# A nanobody against a Thermoproteaceae short-chain dehydrogenase

The surface this nanobody covers consists mostly of loops, bordered by a few helices, on a short-chain dehydrogenase from Thermoproteaceae. Nothing here is measured: the structures and all effects on binding are computed.

Target sequence: MGRVALVTGASSGLGKGLARELAVKGYDLVLVGRRREALEELAGELKGKYNVDAWAIDQDLSDLGKVSELVGKVKNLGVKVNVLVNNAGMGIYGPLSELNETDIVRVVNLNYIAPILLIKGFLGDLAGERGCVVNVTSLAAHIPVPWFGIYTSTKAALANITDALRIELKPLGIRVIGVYPGYMRTNFHNNTIVSSTALRARGSPMGPVMGIL

Starting nanobody: EVQLQASGGGLVQAGGSLRLSCAASGRTGSLFVYAWFRQAPGKEREFVTAILWFDGSTSYTDSVKGRFTISRDNAKNTVYLEMNSLKPEDTAVYYCATATVVPFDGIDAPEAYEYWGQGTQVTVSS

Predicted complex (target, then binder):
């Protein structure tokens, strides 16, 4: 049994790319997202190309009861999570007076609370063999923009707790890493600033992380 | 309420170009993302491209990368799809769609989108 990486938001974009890079490094993958068919397609690709195990679990992590269900489902696979990639995210934009209260809650749950609950739920697995948590944040976390404040606040909160947990969890042998996908002018997944070029000069968003792992 | 009006379709020879427009009206101030989907006869609606309204970030399905470009005009509340090097397999009804809230790993899923325009037909002859 190889080391296992769990990736949220895995069905497209950055999460899909991170899952592939982890498979190249020989990690078995737990792929989490909302679109079962896309996750199963990716799982098949990873198994076929990289000779790793891969599991697809469709789960809506904006619903916090589903977060605890996910932890249970992963434990029932009989695997130990060595790397937890909190990449799932949800954007919201508009005047506060027009935003749906349920959507505000879902964005906070998905972007901020679910990562924390997943770290907590896998804490035992992550301790021990030098486990790693990767929280995908955003450079927008530091920019207050009218009508975008809910989203940017959740990413600022995630960045802050990432820094706090890095200190708190270090004695347990757990590394905690914040990833700030590149320049906001481009797509969140493979922007050219991120660029992939700057990241390819230093590696992908996971490059520094993969060196530690 | 948001209304989307897609236009600009037509008949074009393979290798040709078209520009589609999607004009948004109504309560457009809280729209996070615009996307184009397409549906060929007998097939399911498939993702083509999306643009995030806030920062202009884009995403494309692989079969159109390098040929199609999505762009926006904030003053007109309009999204464009420039389609170049068109192929017969690009023949479809093209739909624009938008939403206030979207999961980033579901941008290519039709169920993530709240409002849909009427389609515009693109036909590429060989």
């Amino acid at each position: 049994m190889g080391r296992v990486a769990l990736v949220t938001g895995a069905s497209s974009g950055l999460g899909k790319g991170l899952a592939r890079e982890l498979a190249v490094k020989g990690y078995d993958l737990v792929l989490v997202g909302r679109r079962r068919e896309a996750l199963e397609e990716l799982a098949g690709e990873l198994k076929g190309k990289y000779n790793v195990d891969a599991w697809a679990i469709d789960q809506d992590l904006s619903d916090l009861g589903k977060v605890s269900e996910l932890v249970g489902k992963v434990k029932n696979l009989g695997v130990k999570v060595n790397v937890l990639v909190n990449n799932a995210g949800m954007g919201i934009y508009g005047p506060l007076s027009e935003l749906n209260e349920t959507d505000i809650v879902r964005v906070v749950n998905l972007n901020y609370i679910a990562p924390i609950l997943l770290i907590k739920g896998f804490l035992g697995d992550l301790a021990g063999e030098r486990g790693c948590v990767v929280n995908v944040t955003s450079l927008a976390a530091h920019i207050p923009v009218p009508w975008f404040g809910i989203y940017t606040s959740t990413k600022a909160a995630l960045a802050n707790i990432t820094d706090a947990l890095r200190i708190e969890l270090k004695p347990l042998g757990i590394r905690v890493i914040g990833v700030y996908p590149g320049y906001m002018r481009t797509n969140f997944h493979n922007n050219t600033i991120v660029s992939s070029t700057a990241l390819r000069a230093r590696g992908s968003p996971m490059g520094p992380v993969m060196g530690i792992l | 309420e948001v209304q989307l009006q897609a236009s600009g379709g037509g008949l074009v020879q393979a290798g040709g170009s078209l520009r589609l427009s999607c004009a948004a009206s109504g309560r457009t101030g809280s729209l996070f993302v615009y996307a184009w989907f397409r549906q060929a006869p007998g097939k399911e609606r498939e993702f083509v491209t999306a643009i995030l309204w806030f920062d202009g970030s884009t995403s494309y399905t692989d079969s159109v990368k390098g040929r199609f470009t999505i762009s926006r005009d904030n003053a007109k509340n309009t999204v464009y799809l420039e389609m170049n090097s068109l192929k017969p397999e690009d023949t479809a009804v093209y739909y624009c769609a938008t939403a206030t809230v979207v999961p980033f790993d579901g941008i290519d899923a039709p169920e993530a989108y709240e409002y849909w325009g009427q389609g515009t037909q693109v036909t590429v002859s060989s």

Residues are numbered sequentially along each chain, not by an antibody scheme. Each step makes one or two swaps in the incumbent, the best design so far.

## The binder's CDR2 and CDR3 loops

The starting design cannot be placed reliably on the target, so its Phe54 (CDR2) and Pro103 (CDR3) have no known contacts. Is p.Phe54Pro with p.Pro103Trp a neutral change for binding? No, it is predicted to be beneficial, and this design becomes the incumbent. Pro54 rests on the target's Tyr93 and Phe148, while Trp103 lies against the target's Arg34, Asp60, Ser62, Met90 and Leu110. The broad indole ring plausibly anchors CDR3, though the two swaps share the credit.

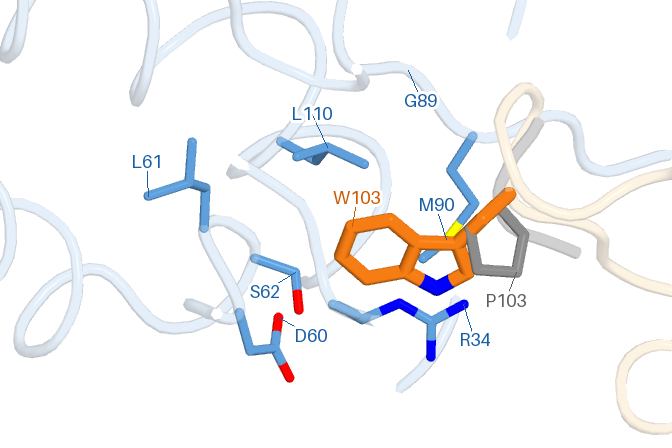
The swap p.Pro103Trp, old side chain gray and new one orange, among target residues in blue, including Arg34, Met90 and Leu110. Here and below, any dashes link polar atoms that lie close in one sampled model; only those that persist from model to model count as bonds in the text.

The binder's Gly56 has no lasting contact, whereas Phe104 packs against the target's Gly89, Met90, Gly91 and Tyr151 and hydrogen-bonds to Gly89, backbone to backbone. Would a variant with p.Gly56Lys and p.Phe104Val bind more weakly or more strongly? Far more weakly, by prediction, and no dependable pose remains. Valine probably cannot fill the ring's space, although lysine may also disturb CDR2.

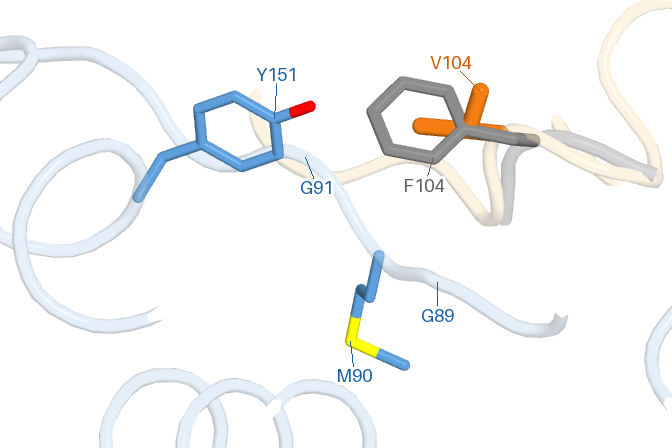
The swap p.Phe104Val beside the target's Gly89, Met90, Gly91 and Tyr151.

## The target's Arg35 and Glu98

The binder's Asp108, in CDR3, forms a salt bridge with the target's Arg35. If p.Asp108Tyr were adopted, would it be worth keeping? No, modelled binding declines. Tyrosine leans on the target's Ser12, but the bridge is gone, as is another between the binder's Arg27 and the target's Glu98. The new packing apparently cannot repay the lost charge pairing.

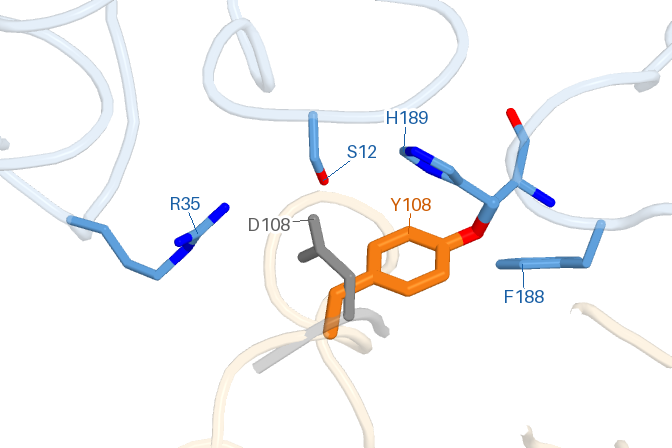
The swap p.Asp108Tyr near the target's Ser12 and Arg35.

The incumbent still has both bridges, from Arg27 in CDR1 and from Asp108. Is binding impaired by p.Arg27Gln with p.Asp108Trp? Yes, it is predicted to be, and the pose becomes uncertain. Both swaps remove a paired charge, so either may be responsible, but neither aromatic residue tried at 108 gives a design that matches the incumbent.

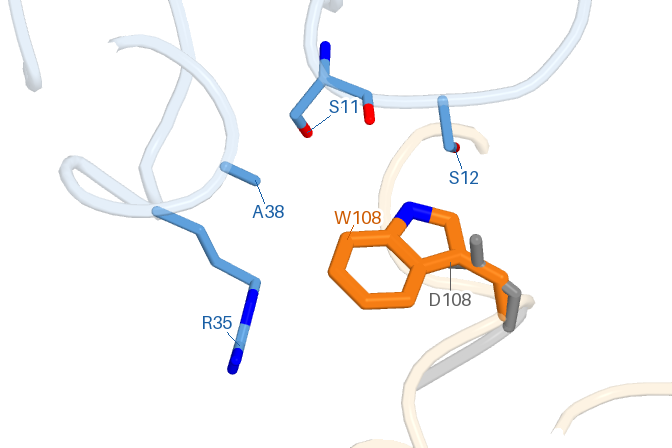
The swap p.Asp108Trp near the target's Ser11, Ser12 and Arg35.

## Around the target's Tyr93 and Phe148

In CDR1, Leu31 grazes the target's Tyr93, and Phe32 packs against the target's Gly91, Ile92, Tyr93 and Phe148. What happens to affinity when p.Leu31Arg and p.Phe32Ser are introduced? Computed affinity holds roughly steady, and the incumbent stays. Arg31 still only brushes Tyr93, while Ser32 hydrogen-bonds to that residue's backbone. The binder shifts, and its Pro54 leaves Tyr93. The new bond may offset lost packing, which suggests that position 32 can do without a ring.

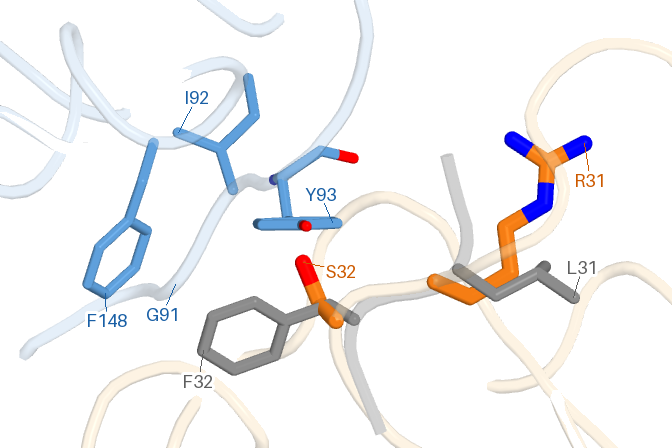
The swaps p.Phe32Ser and p.Leu31Arg beside the target's Gly91, Ile92, Tyr93 and Phe148.

The binder's Phe32 therefore keeps its packing, while Asp55 in CDR2 has no regular partner. Are p.Phe32Val and p.Asp55Phe together neutral for binding? No, they are predicted to help, and both enter the incumbent. Val32 still touches the target's Gly91, Ile92 and Tyr93 but gives up Phe148. Phe55 now meets that ring, along with the target's Ala140, Val145 and Tyr183. Covering this largely nonpolar patch is a likely source of the gain, though neither swap is tried alone.

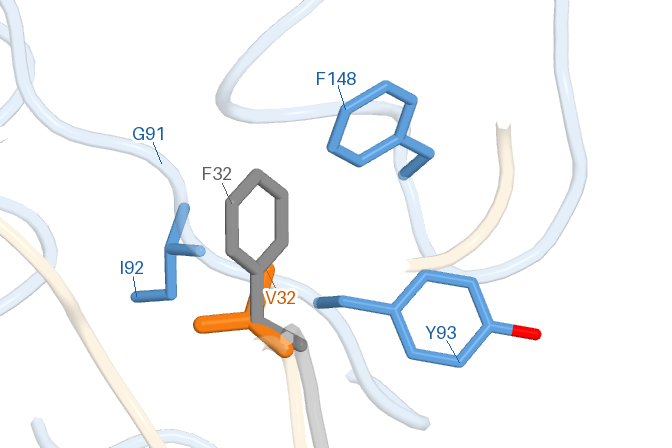
The swap p.Phe32Val beside the target's Gly91, Ile92, Tyr93 and Phe148.

The binder's Phe55 covers that patch, and Trp103 spans the site between the target's Arg34 and Leu110. Would restoring the starting residues, through p.Phe55Asp and p.Trp103Pro, weaken or strengthen binding? It is expected to weaken it greatly, and the binder no longer finds a trustworthy pose. An earlier incumbent docks with Asp55, so the missing tryptophan is the likelier cause.

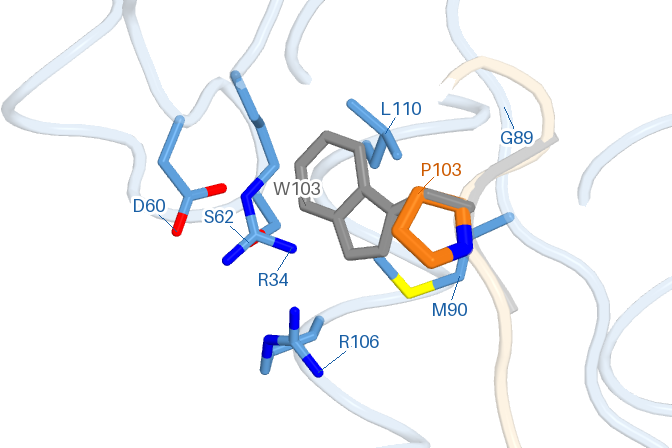
The swap p.Trp103Pro near the target's Arg34, Asp60, Met90 and Leu110.

## CDR3, from the target's Arg34 to Met90

The binder's Ala112, late in CDR3, makes no persistent contact. Would p.Ala112Glu be worth keeping? Yes, predicted binding improves, and the swap is carried forward. Glu112 forms a salt bridge with the target's Arg34. This is the only change, so the gain belongs to it, probably because glutamate is long enough to reach the positive charge.

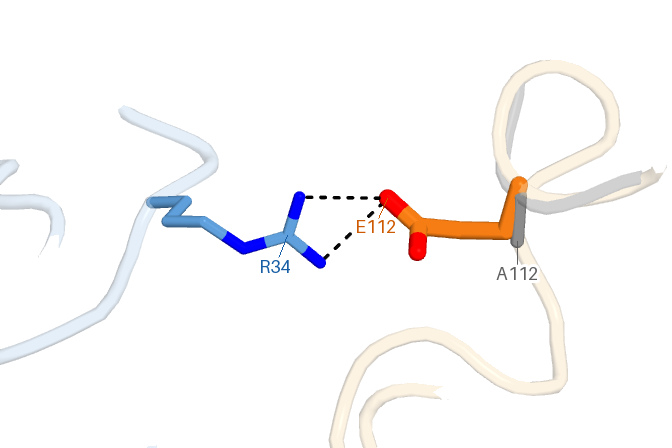
The swap p.Ala112Glu beside the target's Arg34.

The binder's Pro54 rests on the target's Tyr93 and Phe148. Its Asp105 sits against the target's Gly9 and Ser11, hydrogen-bonding to both the side chain and backbone of Ser11, while its own backbone bonds to the target's Ser12 and Arg35. Do p.Pro54Leu and p.Asp105Ser impair binding? Yes, severely, in the prediction. Leu54 keeps only Phe148. Ser105 bonds to the target's Ser11, Ser12 and Arg35 through its backbone alone, and the binder's Val32, Phe55 and Asp108 also lose contacts. Losing the carboxylate's bonds or proline's rigidity could each loosen the fit.

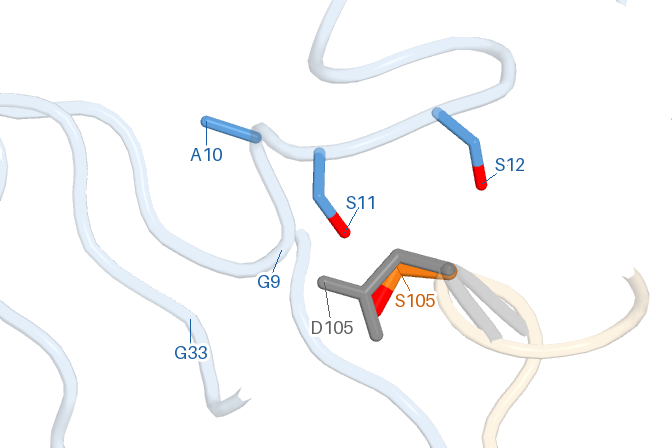
The swap p.Asp105Ser beside the target's Gly9, Ser11 and Ser12.

The binder's Val101 packs against the target's Met90, Ile92 and Asp103, and the binder's Trp103 still fills its broad site. What do p.Val101Asn and p.Trp103Asp do to affinity? Modelled affinity falls sharply. Asn101 keeps Met90 and hydrogen-bonds to the target's Asp103, and the binder's new aspartate pairs with the target's Arg34. However, the pose moves, and the binder's Val32 comes away from the target's Gly91 and Ile92. Added polar bonds seem a poor substitute for buried nonpolar surface here.

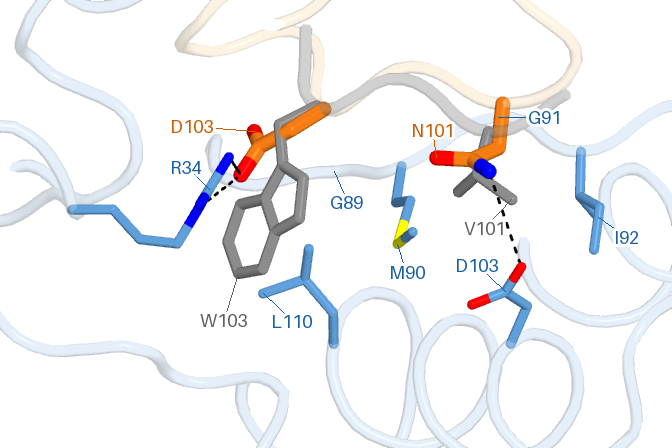
The swaps p.Trp103Asp and p.Val101Asn near the target's Arg34, Met90, Ile92 and Asp103.

The binder's Val101 retains its packing, and Ala109 lies against the target's Arg35. Is p.Val101Leu with p.Ala109Glu a neutral change? No, it is predicted to be detrimental. Leu101 touches the same residues as valine, Glu109 gains a salt bridge with Arg35, and the binder's Arg27 pairs with the target's Glu98. Yet the binder's Asp105 and Asp108 lose some of their hold on the target's Ser11 and Ser12. Extra bulk or crowded negative charge may unsettle CDR3, but the contacts cannot say which.

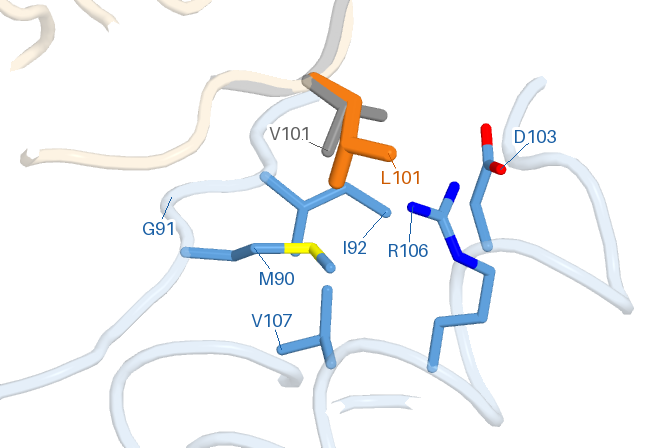
The swap p.Val101Leu beside the target's Met90, Ile92 and Asp103.

## The target's Pro95, Trp147 and their neighbors

The binder's Ser30, in CDR1, hydrogen-bonds to the target's Glu98, and Gly106, in CDR3, skims the target's Ser12 and Arg35. Would p.Ser30Val with p.Gly106Ala bind more weakly or more strongly? More strongly, by prediction, so both join the incumbent. Val30 packs against Glu98 and Ala106 against Arg35. The binder's Arg27 gains a salt bridge and a hydrogen bond with Glu98, and its Val102 settles on the target's Gly91, although contacts with the target's Ser11 and Ser12 thin out. Small nonpolar groups may suit the carbon stems of these charged residues.

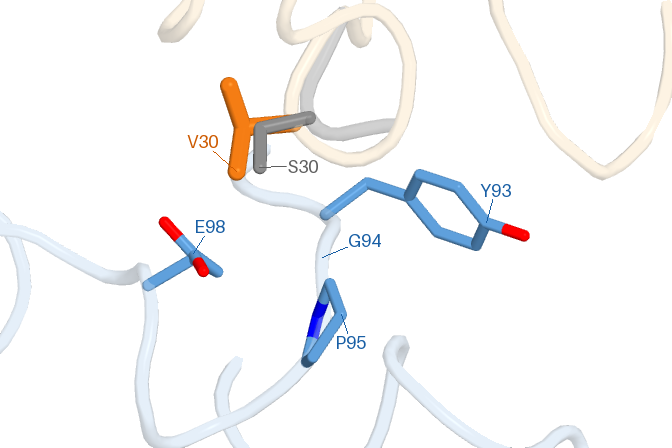
The swap p.Ser30Val near the target's Tyr93, Pro95 and Glu98.

The binder's Gly29 lightly touches the target's Tyr93, Gly94, Pro95 and Trp147, while Ala106 rests on the target's Arg35. Would p.Gly29Gln and p.Ala106Leu be worth keeping? Not especially: computed binding barely changes, and they are left out. Gln29 packs against Pro95 and Trp147, and Leu106 reaches the target's Arg34 as well as Arg35. The contacts do not explain why this extra packing brings no gain.

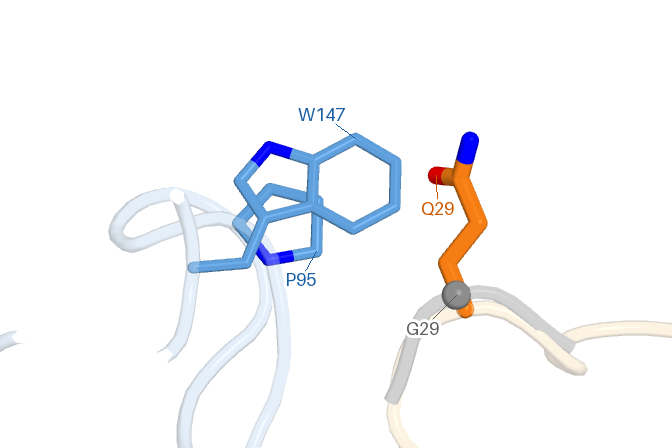
The swap p.Gly29Gln beside the target's Pro95 and Trp147.

The binder's Phe55 packs against the target's Ala140, Val145 and Phe148, with a hydrogen bond from its backbone to the target's Tyr183. Glu111, in CDR3, only grazes the target's Arg35. Is binding impaired by p.Phe55Met and p.Glu111Gln? No, it is predicted to be about preserved, and the incumbent stands. Met55 touches only Phe148, and Gln111 has no steady partner. Phe148 may be the part of the patch that matters most.

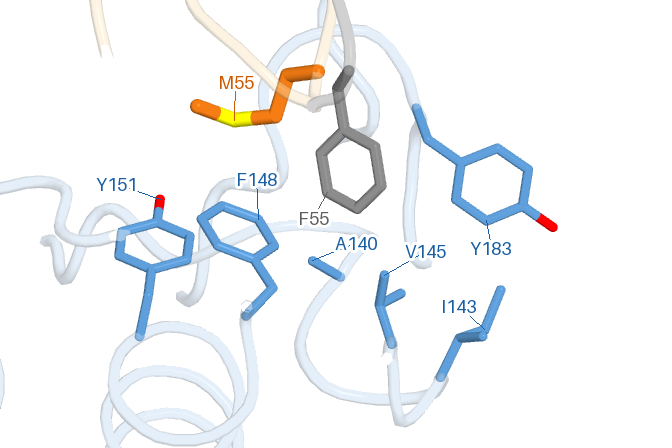
The swap p.Phe55Met near the target's Ala140, Val145, Phe148 and Tyr183.

The binder's Gly29 still skims its site, and Phe55 still covers its patch. What happens to affinity with p.Gly29Ser and p.Phe55Leu? Predicted affinity rises, making this the incumbent. Ser29 packs against the target's Pro95 and Trp147 and hydrogen-bonds to the target's Glu98, which glutamine does not. Leu55 contacts only the target's Phe148, and the binder's Val101 loses the target's Ile92. Serine's bond is a plausible reason, but leucine may contribute too.

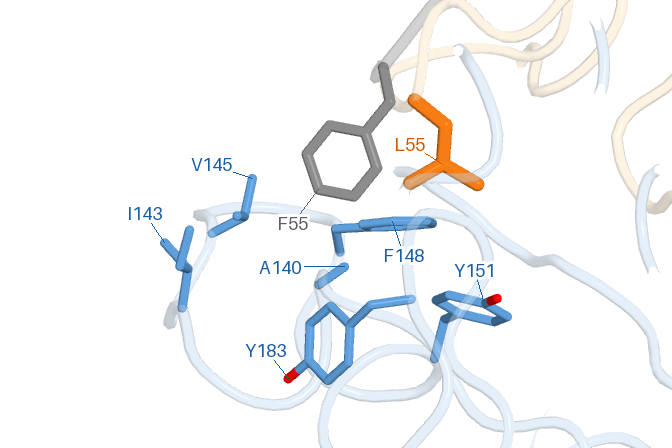
The swap p.Phe55Leu near the target's Ala140, Val145 and Phe148.

The binder's Leu31 brushes the target's Tyr93, and Leu55 rests on the target's Phe148. Are p.Leu31Ile and p.Leu55Gly neutral for binding? No, the modelled effect is detrimental, and they are dropped. Ile31 is as marginal as leucine, and Gly55 makes no stable contact, although the binder's Val101 regains the target's Ile92. Uncovering Phe148 and making CDR2 more flexible are the likelier costs.

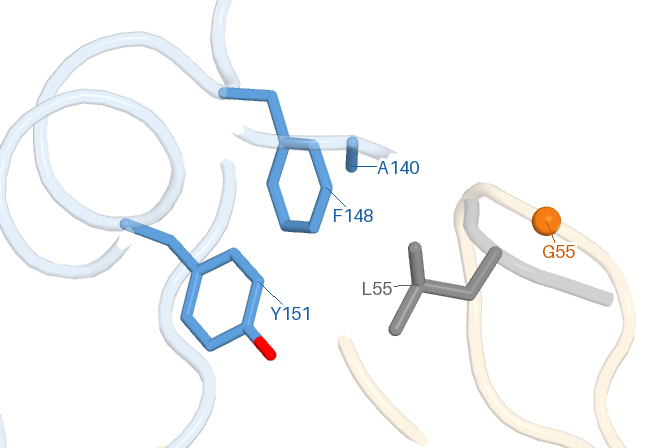
The swap p.Leu55Gly near the target's Ala140, Phe148 and Tyr151.

## What the target wants from a binder

The best design carries p.Gly29Ser, p.Ser30Val, p.Phe32Val, p.Phe54Pro, p.Asp55Leu, p.Pro103Trp, p.Gly106Ala and p.Ala112Glu. It is predicted to bind far better than the start, with a confidently modelled interface.

Final nanobody: EVQLQASGGGLVQAGGSLRLSCAASGRTSVLVVYAWFRQAPGKEREFVTAILWPLGSTSYTDSVKGRFTISRDNAKNTVYLEMNSLKPEDTAVYYCATATVVWFDAIDAPEEYEYWGQGTQVTVSS

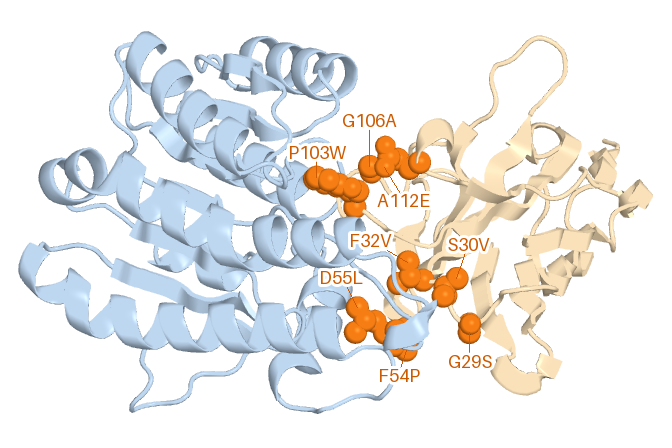
The whole final complex, with the target pale blue, the binder pale orange and side chains that differ from the start as orange spheres.

The predictions favor a CDR3 built on two aromatic residues, Trp103 and Phe104, against the target's Met90 and its surroundings, with a compact Val101 nearby and backbone bonds to the target's Gly89 and Gly91. They also favor well-placed acids: the binder's Asp105, Asp108 and Glu112 meet the target's Ser11, Arg35 and Arg34, respectively.

In CDR1, the favored arrangement puts Arg27, Ser29 and Val30 around the target's Glu98, with Val32 on the target's Gly91 to Tyr93 loop. In CDR2, it is Pro54 followed by a nonpolar side chain on the target's Phe148, which need not be aromatic.

The predictions argue against shrinking the CDR3 rings, replacing Asp105 or Asp108, or leaving position 55 without a side chain, though most of this evidence comes from paired swaps. They also caution against adding salt bridges at the expense of existing packing and hydrogen bonds.